The target was a PadR family transcriptional regulator from Streptomycetaceae.

Target sequence: MATPQAAWTRAVLTLCLLGVLDREGPSYGYALLGRLHAAGLDAVKPATLYPALTRLAEEGAVDVRWTAGEQGPGRKYYGLTDEGRRRLAEQRAAWTAFHGTVTRLAGEGGGEGPAAEPEPETEPGPGEEPEGDEA

Starting antibody Fv, with heavy (HC) and light (LC) chains each numbered sequentially: VH: EVQLVQSGAEVKKPGSSVKVSCKASGGSFSDLDISWVRQAPGQGLEWMGVILHPVNKTNYAQKFQGRVTITADESTSTAYMELSSLRSEDTAVYYCARAIFSDDSWVLFYWGQGTLVTVSS VL: NFMLTQPHSVSESPGKTVTISCTRSSGSIGDSAVQWYQQRPGSAPTTVIYEDSKRPSGVPDRFSGSIDSSSNSASLTISGLKTEDEADYYCQSVDLEEDLVVFGGGTKLTVL

The two are predicted to dock like this:
Amino acid sequence: MATPQAAWTRAVLTLCLLGVLDREGPSYGYALLGRLHAAGLDAVKPATLYPALTRLAEEGAVDVRWTAGEQGPGRKYYGLTDEGRRRLAEQRAAWTAFHGTVTRLAGEGGGEGPAAEPEPETEPGPGEEPEGDEA
Amino acid sequence: EVQLVQSGAEVKKPGSSVKVSCKASGGSFSDLDISWVRQAPGQGLEWMGVILHPVNKTNYAQKFQGRVTITADESTSTAYMELSSLRSEDTAVYYCARAIFSDDSWVLFYWGQGTLVTVSS
Amino acid sequence: NFMLTQPHSVSESPGKTVTISCTRSSGSIGDSAVQWYQQRPGSAPTTVIYEDSKRPSGVPDRFSGSIDSSSNSASLTISGLKTEDEADYYCQSVDLEEDLVVFGGGTKLTVL
């Protein structure tokens, strides 16, 4: 994995977490970590993930439920709240605008004559840098 | 009652490989997160690695990286640990344990009975 | 990476109280919960404390766990010591930066 991807992952971590919870419903932290890794975000570590989940819970974007452990530890499940859904919708739109802006600024093109156009300049970007990533 | 049952003791020659099985039964398991820990004669516990199933994510202790492979078969509720390029210092009892990540830590719960692997010439 | 340091051995008389320490070499002991395992001779380990201070079902309440931030350590305390408590005891935590399980070196408890 490229070093820039690790830094970018830190910026988008909470957006990705909210997205996974929206798509798949309540989940526990290590399962969320596994899903991020399976999607190619291998730089995310428990030391980064759990503070992000704690912040989301403190801000009311996720709720926390403990399952009972029959003869040992239970699992802490995180579920998306109405505030979390609102935040996800807002951040999805901002990411689309931001992504478009970065692609336009960093993309190829503007040369002497078109042999091949760079990627579309009209694609909306996300609008702002995503939050909450760490390795 | 949750049980982890491991395969029987093995005697191996240096340079060979061993594969130990760990079958989970009893209780309700929706996934099979299994950690492997070994203990040389007269020594302490030494963590080898963990597998998170069905995500199929493995993490290995640095000491065993490149020699250990941990796998799981959900259909049989069985985890496996394979250690290659065996040396006499790999003589140990190998334990599996059900691993549960709770409150920012791994808890090793429901330990197997252990499998003695003896490496001798 | 950090180490967890335990005394090599401790001993105490039946009926008394013993405390086994587990000191973390770097970072904070509070960063990841501490577990304690008991291993009697010839047997597999069993969990006697998890999440710093919680007892699994069936573990007597004379077993307790605690954290001391000032000494950067965890402790297992066994009160009302019984001869059946004679065993090796291991603390365990996690290096959350590296996602690695870390065991202490183990403590042999002798009940005299």
């Amino acid at each position: 994995m490229a070093t820039p991807q690790a830094a970018w992952t830190r910026a988008v971590l909470t957006l990705c977490l909210l997205g996974v919870l929206d798509r798949e419903g309540p989940s526990y932290g290590y399962a969320l970590l596994g899903r991020l890794h399976a999607a190619g975000l291998d730089a995310v570590k428990p030391a980064t993930l759990y503070p992000a989940l704690t912040r989301l819970a403190e801000e009311g974007a996720v709720d926390v439920r403990w399952t009972a452990g029959e003869q040992g530890p239970g699992r802490k499940y995180y579920g998306l709240t109405d505030e979390g859904r609102r935040r996800l919708a807002e951040q999805r739109a901002a990411w689309t605008a931001f992504h478009g802006t970065v692609t336009r600024l960093a993309g190829e093109g503007g040369g002497e004559g078109p042999a091949a156009e760079p990627e579309p300049e009209t694609e909306p970007g996300p609008g702002e840098e995503p939050e909450g990533d760490e390795a | 009652e949750v049980q982890l049952v491991q395969s029987g003791a093995e005697v191996k020659k240096p340079g060979s490989s061993v594969k130990v099985s760990c079958k989970a039964s009893g209780g309700s398991f929706s996934d099979l997160d299994i950690s492997w820990v070994r203990q040389a004669p007269g020594q302490g516990l030494e963590w080898m690695g963990v597998i998170l199933h069905p995500v199929n994510k493995t993490n290995y202790a640095q000491k065993f990286q490149g020699r250990v492979t941990i796998t799981a078969d959900e259909s049989t509720s069985t985890a496996y640990m394979e250690l290659s390029s065996l040396r006499s210092e790999d003589t140990a009892v190998y334990y599996c344990a059900r691993a549960i990540f709770s409150d920012d830590s791994w808890v090793l719960f429901y330990w197997g009975q252990g499998t003695l692997v003896t490496v001798s010439s | 990476n950090f180490m967890l340091t335990q005394p090599h051995s401790v001993s105490e008389s039946p009926g008394k109280t013993v405390t086994i320490s587990c000191t973390r070499s770097s970072g904070s002991i509070g960063d990841s919960a501490v577990q304690w395992y008991q291993q009697r001779p010839g047997s597999a380990p069993t969990t006697v404390i998890y999440e710093d201070s919680k007892r699994p079902s069936g573990v007597p309440d004379r077993f307790s766990g605690s954290i001391d931030s000032s000494s950067n350590s965890a402790s297992l305390t066994i009160s009302g010591l019984k001869t059946e408590d004679e065993a090796d005891y291991y603390c365990q935590s996690v290096d959350l930066e590296e996602d690695l399980v870390v065991f202490g070196g183990g403590t042999k408890l002798t009940v005299l």

Every structure and outcome described here came from computation, not from experiment.

## HC I100P + F109A

In CDR-H3, HC I100 rested on target P73, and HC F109 lay against target Q71, G72 and P73. The mutant's predicted interface was far worse than that of the starting sequence. No reliable pose emerged. Proline may have distorted the loop, or alanine removed needed packing, but the two effects could not be separated.

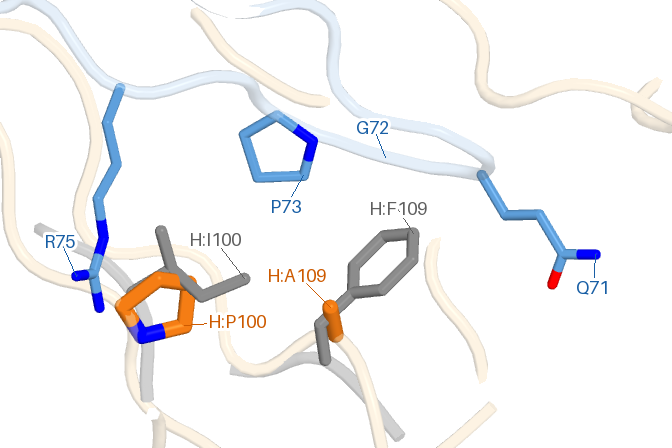
HC I100P + F109A overlaid on the parent's pose near target Q71, G72, P73 and R75, with old side chains gray, new ones orange and target residues blue. The close-ups each come from a single predicted structure, whose polar contacts are dashed; the text follows the consensus of the predictions, so the two can differ.

## HC F101D + LC S57G

HC F101 in CDR-H3 packed against target Y30 and Y50, while LC S57 in CDR-L2 grazed target Q71. The mutant was predicted to bind more strongly and became the parent sequence.

HC D101 still touched target Y30 and formed hydrogen bonds to Y50 and the backbone of G29 and Y30. LC G57 made a backbone-to-backbone hydrogen bond with target Q71, perhaps helped by glycine's flexibility, and HC W106 gained a hydrogen bond to target Y30. Either substitution could have supplied the improvement.

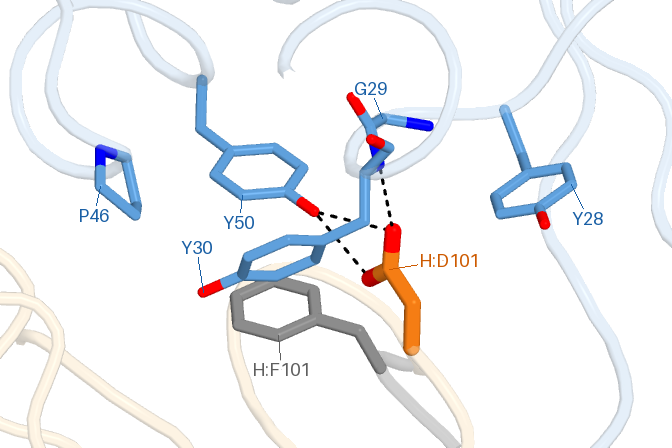
HC F101D beside target G29, Y30 and Y50.

## HC D31Y

HC D31 in CDR-H1 made only glancing contact with target R75. Placed in the parent sequence, tyrosine shifted predicted binding unfavorably. The ring packed on target Y28, but this may not have repaid the loss of a negative charge near R75.

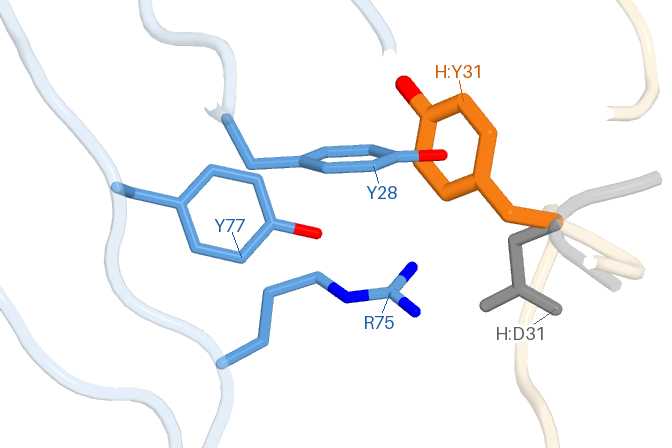
HC D31Y with target Y28, R75 and Y77.

## HC D101R

HC D101 was hydrogen-bonded to target G29, Y30 and Y50. Against the parent sequence, the computed outcome for arginine was a loss. It kept the packing on target Y30 but none of those bonds, and other contacts shifted. A long, positive side chain probably fitted poorly in a site near target R75.

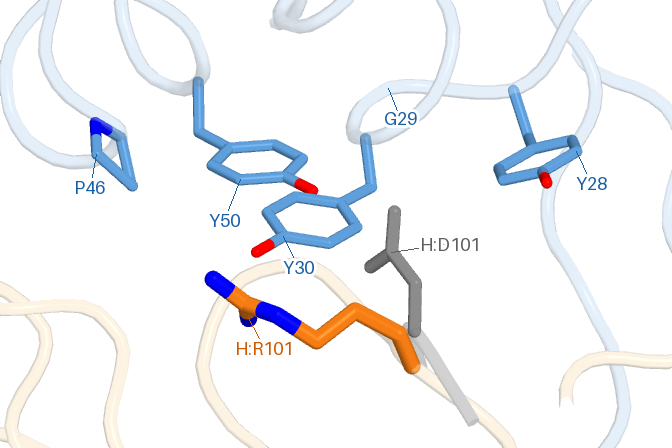
HC D101R among target Y28, G29, Y30 and Y50.

## HC L52Q + LC Y50R

HC L52 in CDR-H2 touched target Y30, and the framework residue LC Y50 lay on target G72 and P73. The modelled interface was far poorer than the parent's. The antibody could not be placed with confidence. Both substitutions made packing residues more polar, and either might have been responsible.

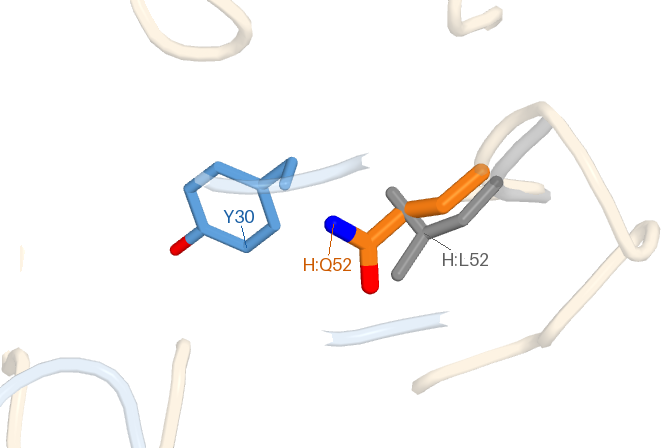
HC L52Q overlaid on the parent's pose beside target Y30.

## HC F109L

The ring of HC F109 spanned target Q71, G72 and P73. The leucine mutant was expected to bind less strongly than the parent sequence. Leucine reached only P73, and the reduced coverage apparently outweighed a new salt bridge between HC D31 and target R75.

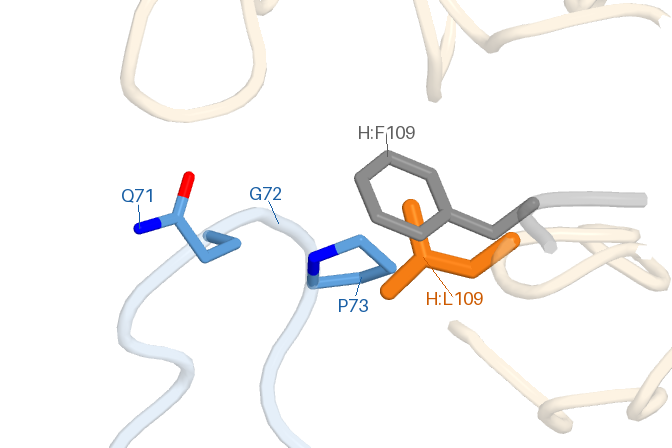
HC F109L against target Q71, G72 and P73.

## HC D101I

Isoleucine replaced the aspartate that bonded to target G29, Y30 and Y50. It left predicted binding about where it was, and the parent sequence was retained. HC I101 packed on target Y30 without those hydrogen bonds, while HC D103 gained contact with target Y50. The aspartate's bonds thus seemed replaceable by compact nonpolar packing, an exchange less available to arginine.

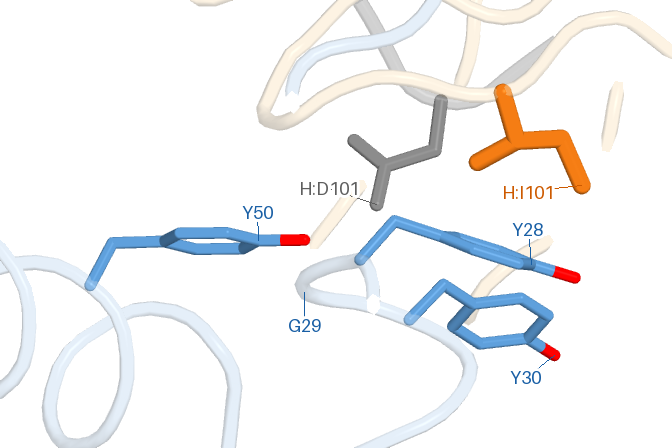
HC D101I near target Y28, G29, Y30 and Y50.

## HC I100V

HC I100, which sat against target P73, was shortened by one carbon. The computed outcome was neither a gain nor a loss, and isoleucine stayed. Valine still reached P73, suggesting that the extra carbon contributed little.

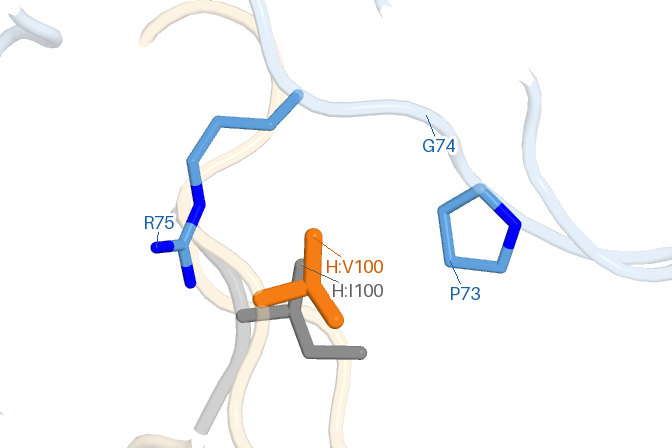
HC I100V beside target P73, G74 and R75.

## LC L96I

LC L96 in CDR-L3 packed against target P46 and A47 and shared a backbone hydrogen bond with A47. With isoleucine, the predicted interface was far worse than the parent's. There was no dependable pose to explain why. Moving the branch point closer to the backbone may have disturbed both the packing and the bond.

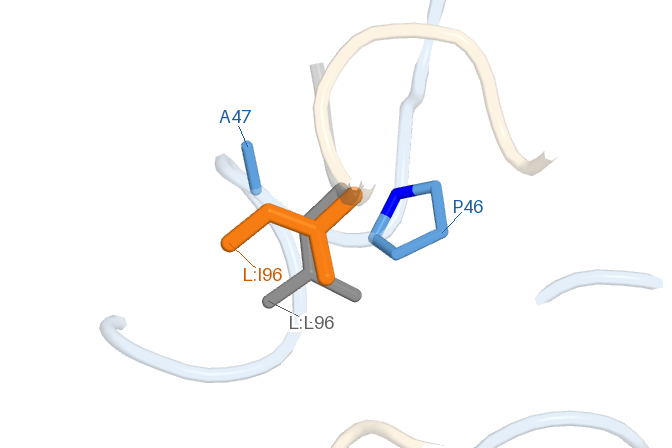
LC L96I with target P46 and A47.

## HC F109M

Methionine replaced the ring that covered target Q71, G72 and P73. This mutant was predicted to bind more weakly than the parent sequence. It touched G72 and P73 but missed Q71. Together with the leucine result, this suggested that a broad, flat ring suited the target loop better than an aliphatic chain.

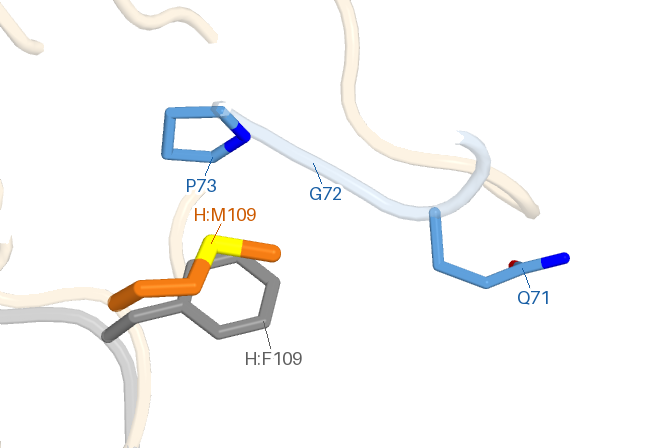
HC F109M alongside target Q71, G72 and P73.

## HC P54W + LC E97D

HC P54 in CDR-H2 brushed target A31, and LC E97 in CDR-L3 leaned on target A47. Introduced into the parent sequence, the pair sharply worsened predicted binding. No trustworthy pose was found. Exchanging a rigid proline for bulky tryptophan could have disrupted CDR-H2, although the shorter LC side chain could also have mattered.

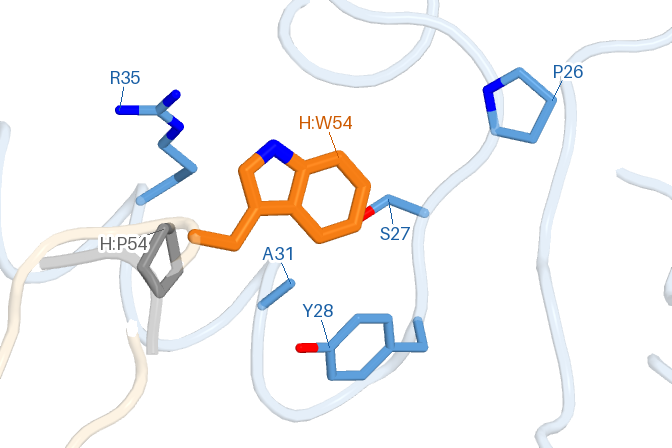
HC P54W near target Y28, A31 and R35.

## HC W106F

HC W106 in CDR-H3 both packed against and hydrogen-bonded to target Y30. With phenylalanine, the modelled interface was better than the parent's, and the substitution was carried forward. The smaller ring kept the packing without the hydrogen bond, and HC D101 lost its bond to target G29. These contacts did not explain the gain, though less bulk may have eased the fit.

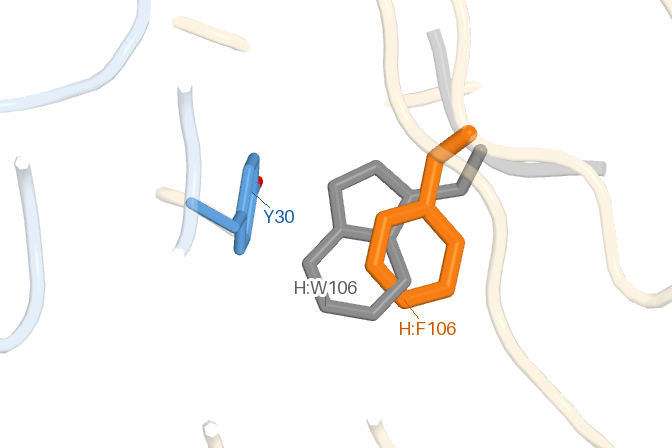
HC W106F against target Y30.

## HC A99L + LC E97I

HC A99 in CDR-H3 hydrogen-bonded through its backbone to target R75, while LC E97 packed on target A47. The mutant was predicted to bind more tightly and became the new parent sequence.

HC L99 preserved the backbone bond, and LC I97 only skimmed target K45 and A47. Elsewhere, target Y30 gained packing from HC V50 and a hydrogen bond from HC N59, and HC S102 bonded to the backbone of target G74. The benefit may have come indirectly from a reseating of the antibody, and neither substitution could be credited alone.

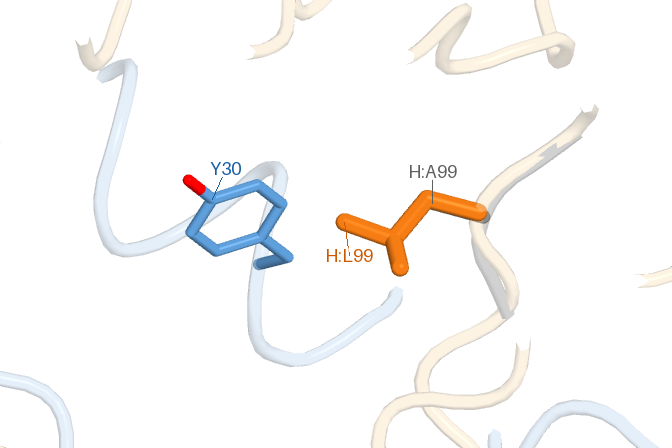
HC A99L with target Y30.

## HC I100V + S102I

In CDR-H3, HC I100 touched target P73 and HC S102 bonded to the backbone of target G74. Relative to the parent sequence, the predicted outcome was a wash, and neither substitution was kept. HC V100 now packed on target R75, and HC I102 on target W66 and P73. The new contacts seemed to offset the losses, which included the serine's bond and the packing of HC V107 on target P73.

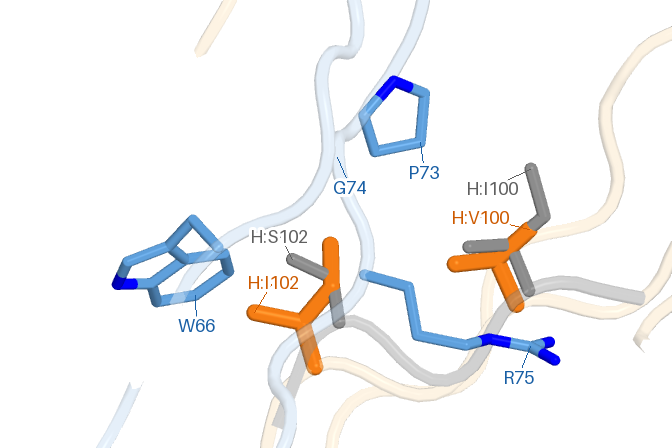
HC I100V + S102I among target W66, P73, G74 and R75.

## The resulting design

The best design carried HC A99L + F101D + W106F and LC S57G + E97I. Its predicted binding was far better than that of the starting antibody, and its interface was modelled with confidence.

Final sequence: VH: EVQLVQSGAEVKKPGSSVKVSCKASGGSFSDLDISWVRQAPGQGLEWMGVILHPVNKTNYAQKFQGRVTITADESTSTAYMELSSLRSEDTAVYYCARLIDSDDSFVLFYWGQGTLVTVSS VL: NFMLTQPHSVSESPGKTVTISCTRSSGSIGDSAVQWYQQRPGSAPTTVIYEDSKRPGGVPDRFSGSIDSSSNSASLTISGLKTEDEADYYCQSVDLIEDLVVFGGGTKLTVL

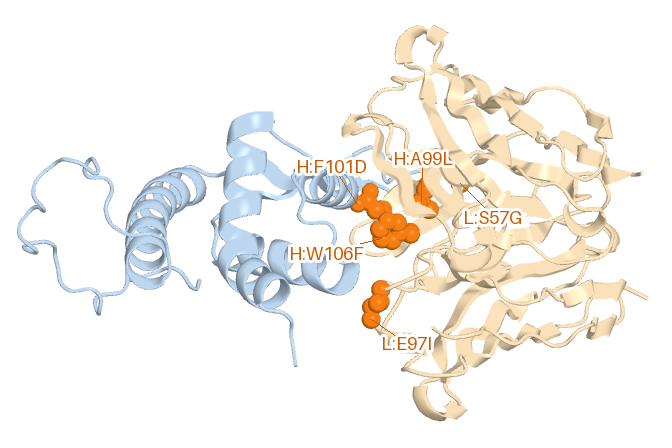
The whole final complex, with the target pale blue, the antibody pale orange and side chains that differ from the start as orange spheres.

The predictions favored nonpolar and aromatic packing around target Y30, supplied by HC V50, L52 and F106 and LC L100, with phenylalanine preferred to tryptophan at HC 106. Target G72 and P73 were best served by the rings of HC F109 and LC Y50, supported by isoleucine or valine at HC 100. Against target P46 and A47, LC 96 strongly favored leucine over its isomer.

Acidic residues complemented the target's basic strand in the final model, where HC D33 and D101 paired with target R75, and HC D103 with target K76. Even so, isoleucine had done about as well as aspartate at HC 101.

The predictions argued against arginine at HC 101, tyrosine at HC 31, aliphatic side chains at HC 109 and isoleucine at LC 96. They also strongly disfavored HC I100P + F109A, HC L52Q + LC Y50R and HC P54W + LC E97D, each judged only as a pair.